The surface this binder covers is a largely hydrophobic face of the target's N-terminal helix, together with loops that lie beside it. The target is a DUF7673 family protein from Pseudomonas, possibly just one domain of it, and the binder is a helical minibinder of 72 residues.

Target sequence: MKYSLCHALAEVFDYQQRRPAAVAAGKAALERLYPVALGHSGQSEVIGNFLLGLYDGDRHRFNLTQLRRLDLALFDDCMLVLAMDYLPEVEIHERIPGNDSIWRQLHEQWDNKAVTS

Starting binder: AHITDAEEAELEGYLDELERLDDQIGNTKSGLKKRKLNKQFMKVKAEFWAAAGATLDRVAREALIEAGLINQ

All structures here are predicted, and every effect comes from comparing computed interfaces, with nothing measured. At the outset, Leu11, Glu12, Leu15 and Asp16 on the binder's first helix meet the target around Met1, Leu5 and Ala8. From its second helix, Phe48, Trp49, Ala52 and Leu56 cover the target's Ala8 to Tyr15, while Lys45 reaches the target's Tyr86. Edits are always to the binder, and each mutant is compared with the parent sequence, the best design so far.

The first mutant carries Glu8→Gln, Glu12→Ser, Leu15→Phe and Ala52→Val. The first three positions surround target Leu5, and Ala52 sits against target Val12. With these edits, the predicted association seems to deteriorate sharply. The binder can no longer be placed reliably. Crowding by Phe or Val is plausible, but the edits cannot be separated.

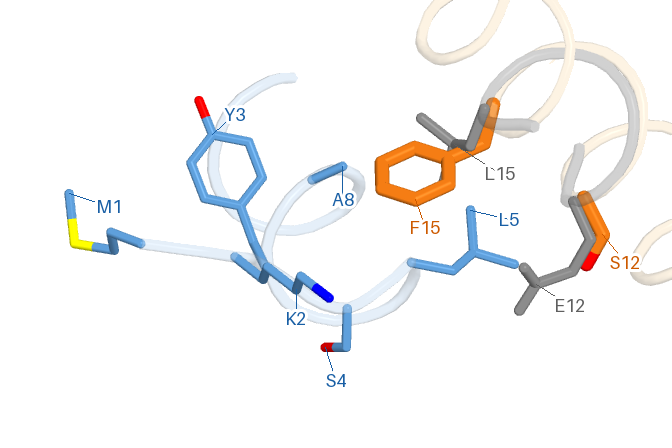
Leu15→Phe and Glu12→Ser near target Met1, Leu5 and Ala8, with old side chains gray, new ones orange and target residues blue. The close-ups each come from a single predicted structure, whose polar contacts are dashed; the description keeps to bonds found in a majority of the models.

Next come Glu8→Thr, Asp16→Glu, Ala52→Arg and Leu56→Val. Glu8 grazes target Lys2 and Leu5, Asp16 meets Met1, Ala52 meets Val12, and Leu56 covers Leu9, Val12 and Phe13. Modelled binding drops steeply. No dependable pose emerges; a long, charged arginine facing a valine is one suspect.

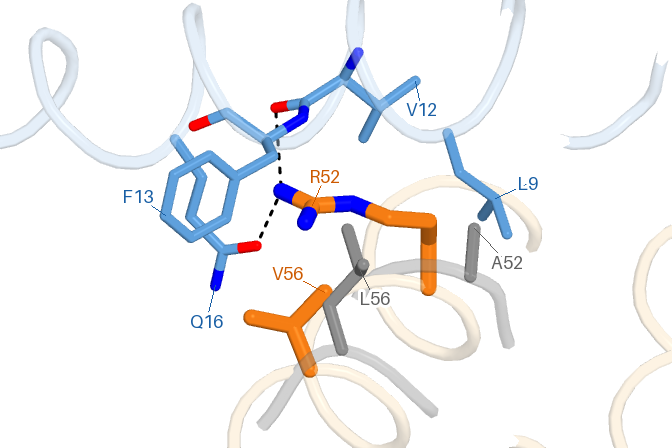
Leu56→Val and Ala52→Arg beside target Leu9, Val12 and Phe13.

Lys45→Tyr, Trp49→Val, Ala52→Leu and Gly53→Gln rework the second helix. Lys45 hydrogen-bonds to target Tyr86, Trp49 spans Val12, Tyr15, Tyr86 and Leu87, and the two small residues lie by Val12. Under this variant, interaction is predicted to be strongly disfavoured. The pose becomes uncertain, perhaps because a broad ring is removed while bulk is added close to the target helix.

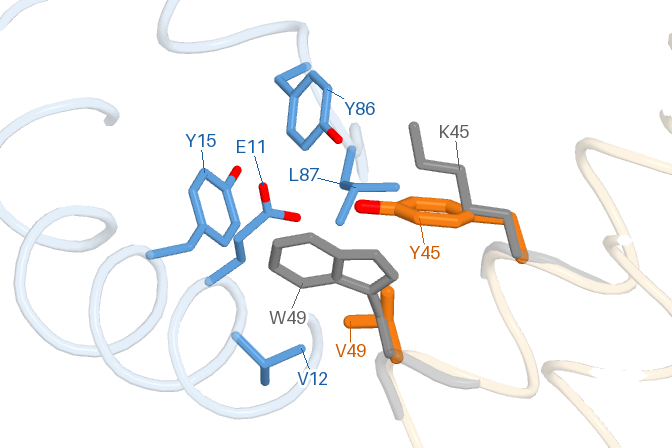
Trp49→Val and Lys45→Tyr, overlaid on the parent's pose, with target Val12, Tyr15, Tyr86 and Leu87.

Another mutant combines Ile3→Leu, at the fringe by target Leu9, with Glu8→Pro and Glu12→Gln near Leu5, and Leu56→Ala over Leu9, Val12 and Phe13. The computed association weakens greatly. Ala56 keeps only target Phe13, and Gln12 merely brushes Leu5. Lost hydrophobic cover could account for this, as could proline straining the first helix.

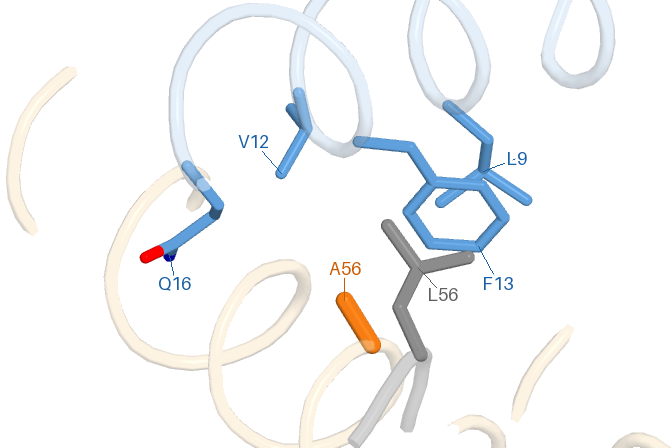
Leu56→Ala with target Leu9, Val12 and Phe13.

Asp5→Pro, Gly31→Arg, Lys34→Arg and Leu64→Ala all alter residues that have no persistent contact with the target. Binding rises, per the model, and this mutant becomes the parent sequence. The contacts do not explain it: the only new neighbour for an edited residue is target Arg61, whose charge should repel Arg31. The binder's own helices may be stabilised, since proline suits a helix start and arginine is more helical than glycine, but no single edit can take the credit.

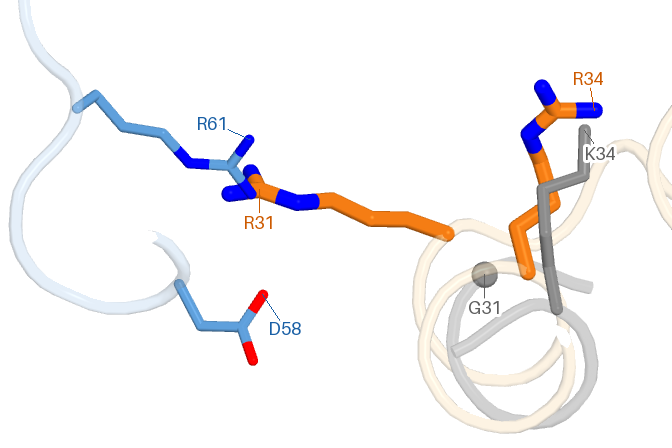
Gly31→Arg and Lys34→Arg near target Asp58 and Arg61.

On that background come Glu8→Tyr, Phe48→Tyr, Leu56→Ile and Asp57→Ala. Glu8 skims target Lys2 and Leu5, Phe48 rests on Leu5 and Ala8, Leu56 on Val12 and Phe13, and Asp57 just reaches Gln16. Interaction is expected to be disfavoured. Tyr8 settles onto target Leu5 and Ile56 keeps its partners, but Tyr48 shifts to Val12 and Ala57 lets go of Gln16. The added contact evidently fails to offset the other changes.

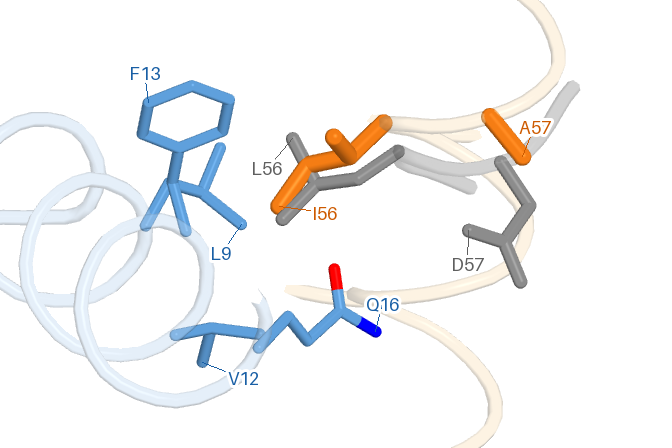
Leu56→Ile and Asp57→Ala beside target Val12, Phe13 and Gln16.

Ala52→Tyr, on its own, replaces the methyl group facing target Val12 with an aromatic ring. With this edit, the modelled association deteriorates severely. No trustworthy placement remains, which suggests that the helices approach too closely here to admit a ring.

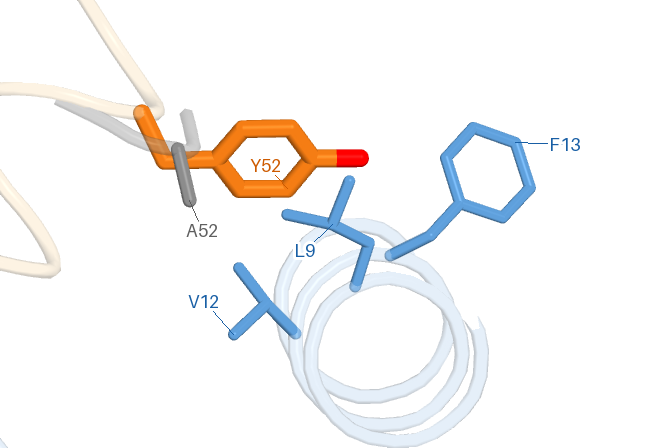
Ala52→Tyr with target Leu9, Val12 and Phe13.

Lys45→Val changes only the residue that hydrogen-bonds to target Tyr86. Predicted binding drops. Valine makes no lasting contact, and although binder Leu11 picks up target Leu9, that does not compensate. Reaching this loop probably takes lysine's length and polar tip.

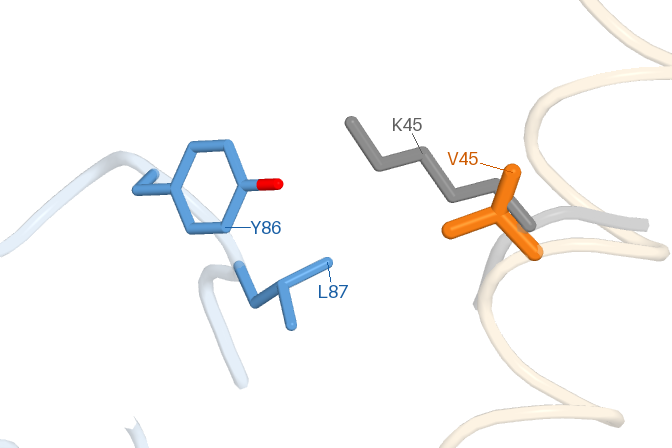
Lys45→Val near target Tyr86 and Leu87.

Glu8→Lys, Leu15→Asn, Arg35→Lys and Lys45→Arg are tried together. Glu8 borders target Leu5, Leu15 covers Leu5 and Ala8, Arg35 lies against Asp58, and Lys45 bonds to Tyr86. Interaction is computed to be heavily disfavoured. Lys35 forms a salt bridge with target Asp58, but Asn15 leaves the hydrophobic patch for Tyr3, and Arg45 loses the hydrogen bond. Those losses likely outweigh the new charge pair.

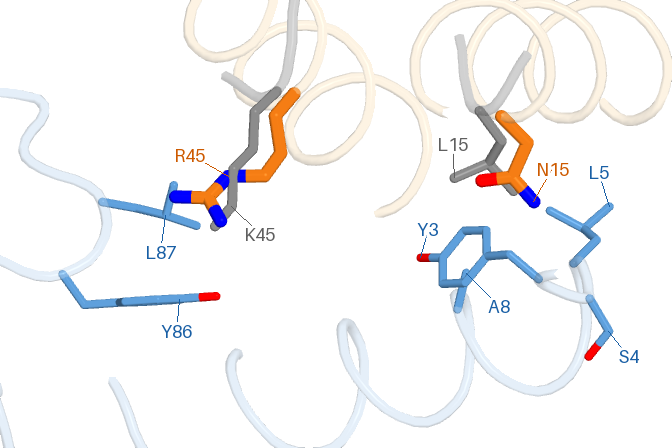
Leu15→Asn and Lys45→Arg with target Tyr3, Leu5, Ala8 and Tyr86.

Leu56→Phe enlarges the side chain lying on target Val12 and Phe13. The association seems to deteriorate in the model. Yet contacts grow: Phe56 and binder Leu11 reach target Leu9, binder Phe48 reaches Val12, and binder Arg31 hydrogen-bonds to the backbone of Asp58. These gains do not explain the outcome; leucine's shape may simply fit better.

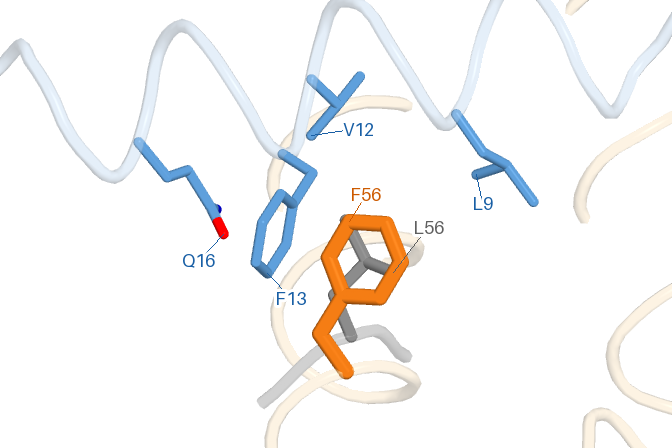
Leu56→Phe against target Leu9, Val12 and Phe13.

Lys39→Glu reverses a charge that only skirts target Asp58. Modelled binding holds steady, and the parent sequence is kept. Glu39 now sits near a like charge, apparently at little cost, perhaps because water screens this edge.

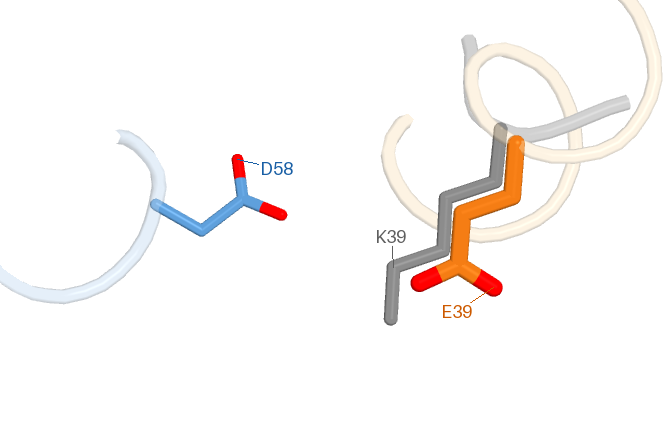
Lys39→Glu near target Asp58.

The next mutant has Glu8→Asp, Leu11→Met and Glu12→Asp, all around target Leu5, and Arg35→Ile, against target Asp58. Interaction is predicted to be essentially unaffected, so the parent sequence stays. Met11 still covers Leu5, the shorter acids graze it, and Ile35 still meets Asp58. Preserving the hydrophobic character at position 11 may be enough on this flank.

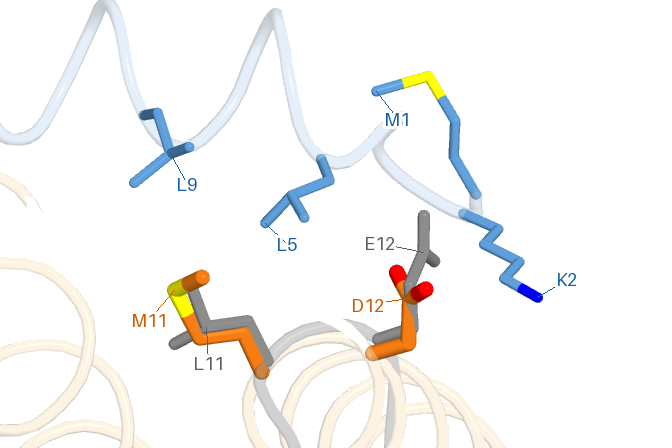
Glu12→Asp and Leu11→Met around target Met1 and Leu5.

Leu15→Asp, Arg31→Leu, Lys45→Leu and Gly53→Ala change residues by target Leu5 and Ala8, Arg61, Tyr86, and Val12 and Gln16, respectively. With these edits, the predicted association falls off badly. The model finds no settled arrangement. A carboxylate on the hydrophobic patch and the missing lysine amine are both likely liabilities.

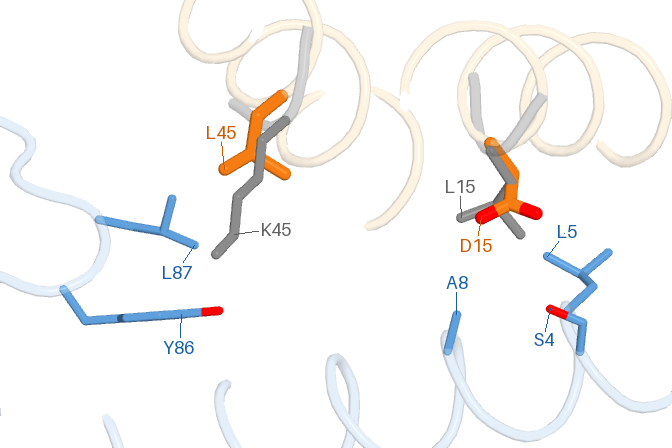
Leu15→Asp and Lys45→Leu, overlaid on the parent's pose, with target Leu5, Ala8 and Tyr86.

Leu11→Tyr, Glu12→Lys and Phe48→Trp alter three residues touching target Leu5, and are joined by Lys45→Leu at the Tyr86 hydrogen bond. Computed binding drops a long way. The binder's position is left in doubt, possibly because larger rings crowd the target helix while the hydrogen bond is again removed.

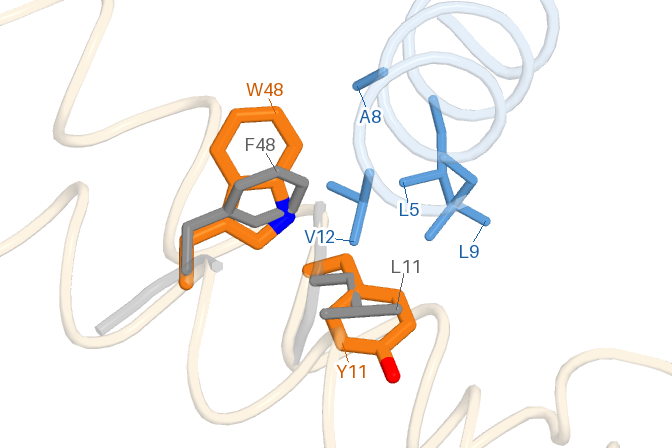
Phe48→Trp and Leu11→Tyr, overlaid on the parent's pose, with target Leu5, Ala8 and Val12.

Glu8→Pro, Arg31→Lys, Lys39→Glu and Phe48→Val follow. The first three lie peripherally, by target Leu5, Arg61 and Asp58, while Phe48 covers Leu5 and Ala8. Under this variant, interaction is expected to be much less favourable. Val48 and Lys31 both lose touch with the target. Since Lys39→Glu was neutral alone, suspicion falls mainly on the missing ring and the proline within a helix.

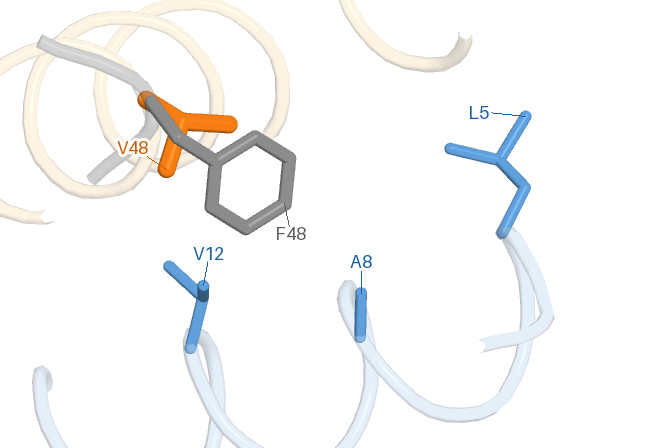
Phe48→Val with target Leu5, Ala8 and Val12.

Asp57→Leu puts a hydrophobic side chain where aspartate lightly touches target Gln16. The modelled association seems to weaken. Leucine finds no stable partner, so this rim position may prefer a polar group, though so faint a contact is a thin explanation.

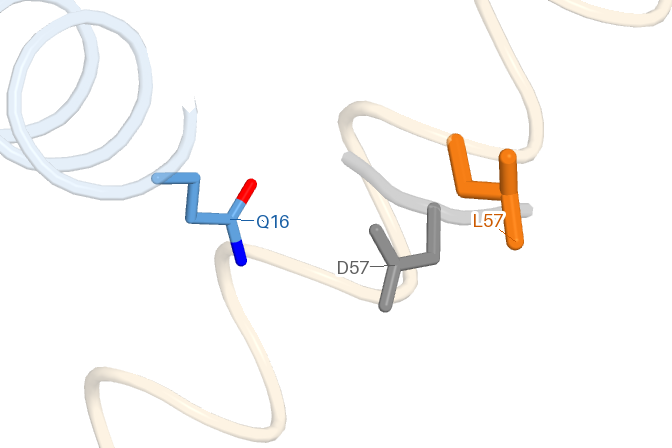
Asp57→Leu near target Gln16.

Ala52→Ile places a branched aliphatic group against target Val12. Binding drops markedly, per the model. Ile52 itself touches more of the target, adding Ala8 and Leu9, but binder Leu15 loses Ala8 and binder Glu12 loses Met1. The extra bulk probably acts as a wedge, consistent with the poor showing of every larger residue tried here.

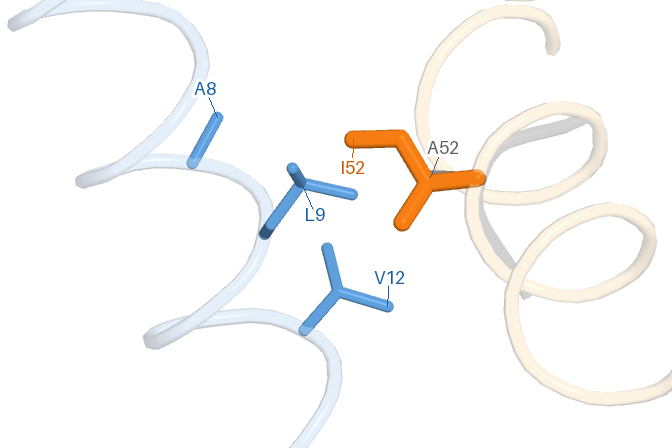
Ala52→Ile against target Ala8, Leu9 and Val12.

Trp49→Tyr trims the ring spanning target Val12, Tyr15, Tyr86 and Leu87. Under this variant, interaction is predicted to be favoured, and the edit is carried forward. Tyr49 gives up Tyr86 but keeps the rest, while binder Phe48 gains target Val12 and binder Glu12 releases Met1. The smaller ring may let the helix seat more snugly while still covering the hydrophobic surface.

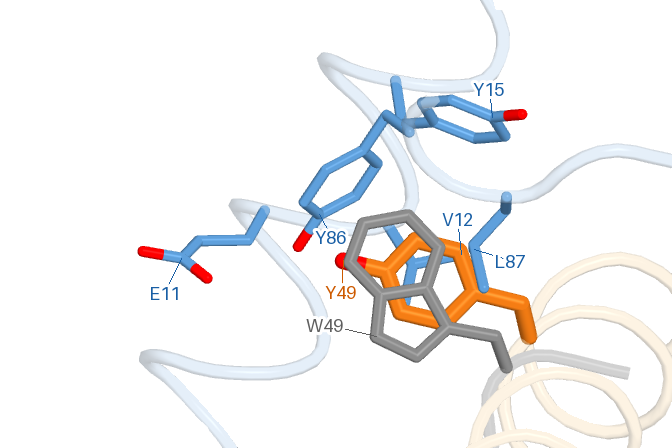
Trp49→Tyr with target Val12, Tyr15, Tyr86 and Leu87.

That mutant is the best design overall, carrying Asp5→Pro, Gly31→Arg, Lys34→Arg, Trp49→Tyr and Leu64→Ala. It is predicted to bind far better than the start, with a confidently modelled interface.

Final binder: AHITPAEEAELEGYLDELERLDDQIGNTKSRLKRRKLNKQFMKVKAEFYAAAGATLDRVAREAAIEAGLINQ

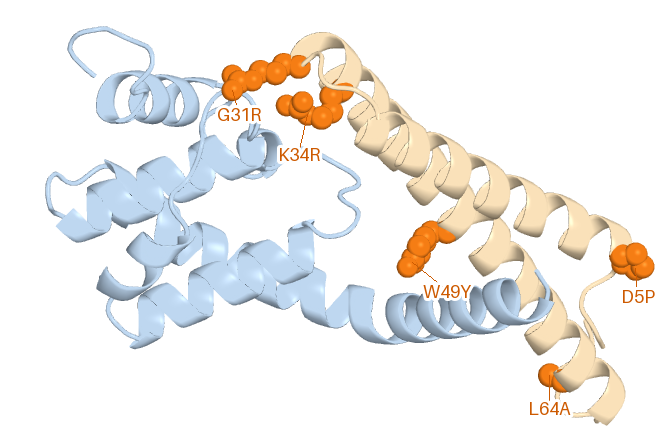
The final complex, with the target pale blue, the binder pale orange and side chains that differ from the start as orange spheres.

What the predictions favour is a close hydrophobic fit over the target's Leu5, Ala8, Val12 and Phe13. On the binder, that means alanine at 52, leucine at 56, tyrosine in preference to tryptophan at 49, and lysine at 45 to hydrogen-bond with target Tyr86. Leu15 and Phe48 also look worth keeping, though they were only changed in combination, and position 11 accepts leucine or methionine.

The charged edge appears more forgiving. Binder Arg35 ends in a salt bridge with target Asp56, yet isoleucine was tolerated there in one combination, and binder Arg31 and Arg34 remain close to target Arg61 despite the like charge. The predictions argue against bulk at 52, polar residues at 15, short or hydrophobic replacements at 45, and leucine in place of Asp57. They also warn against enlarging a side chain merely to add contacts, since on this surface fit seems to matter more.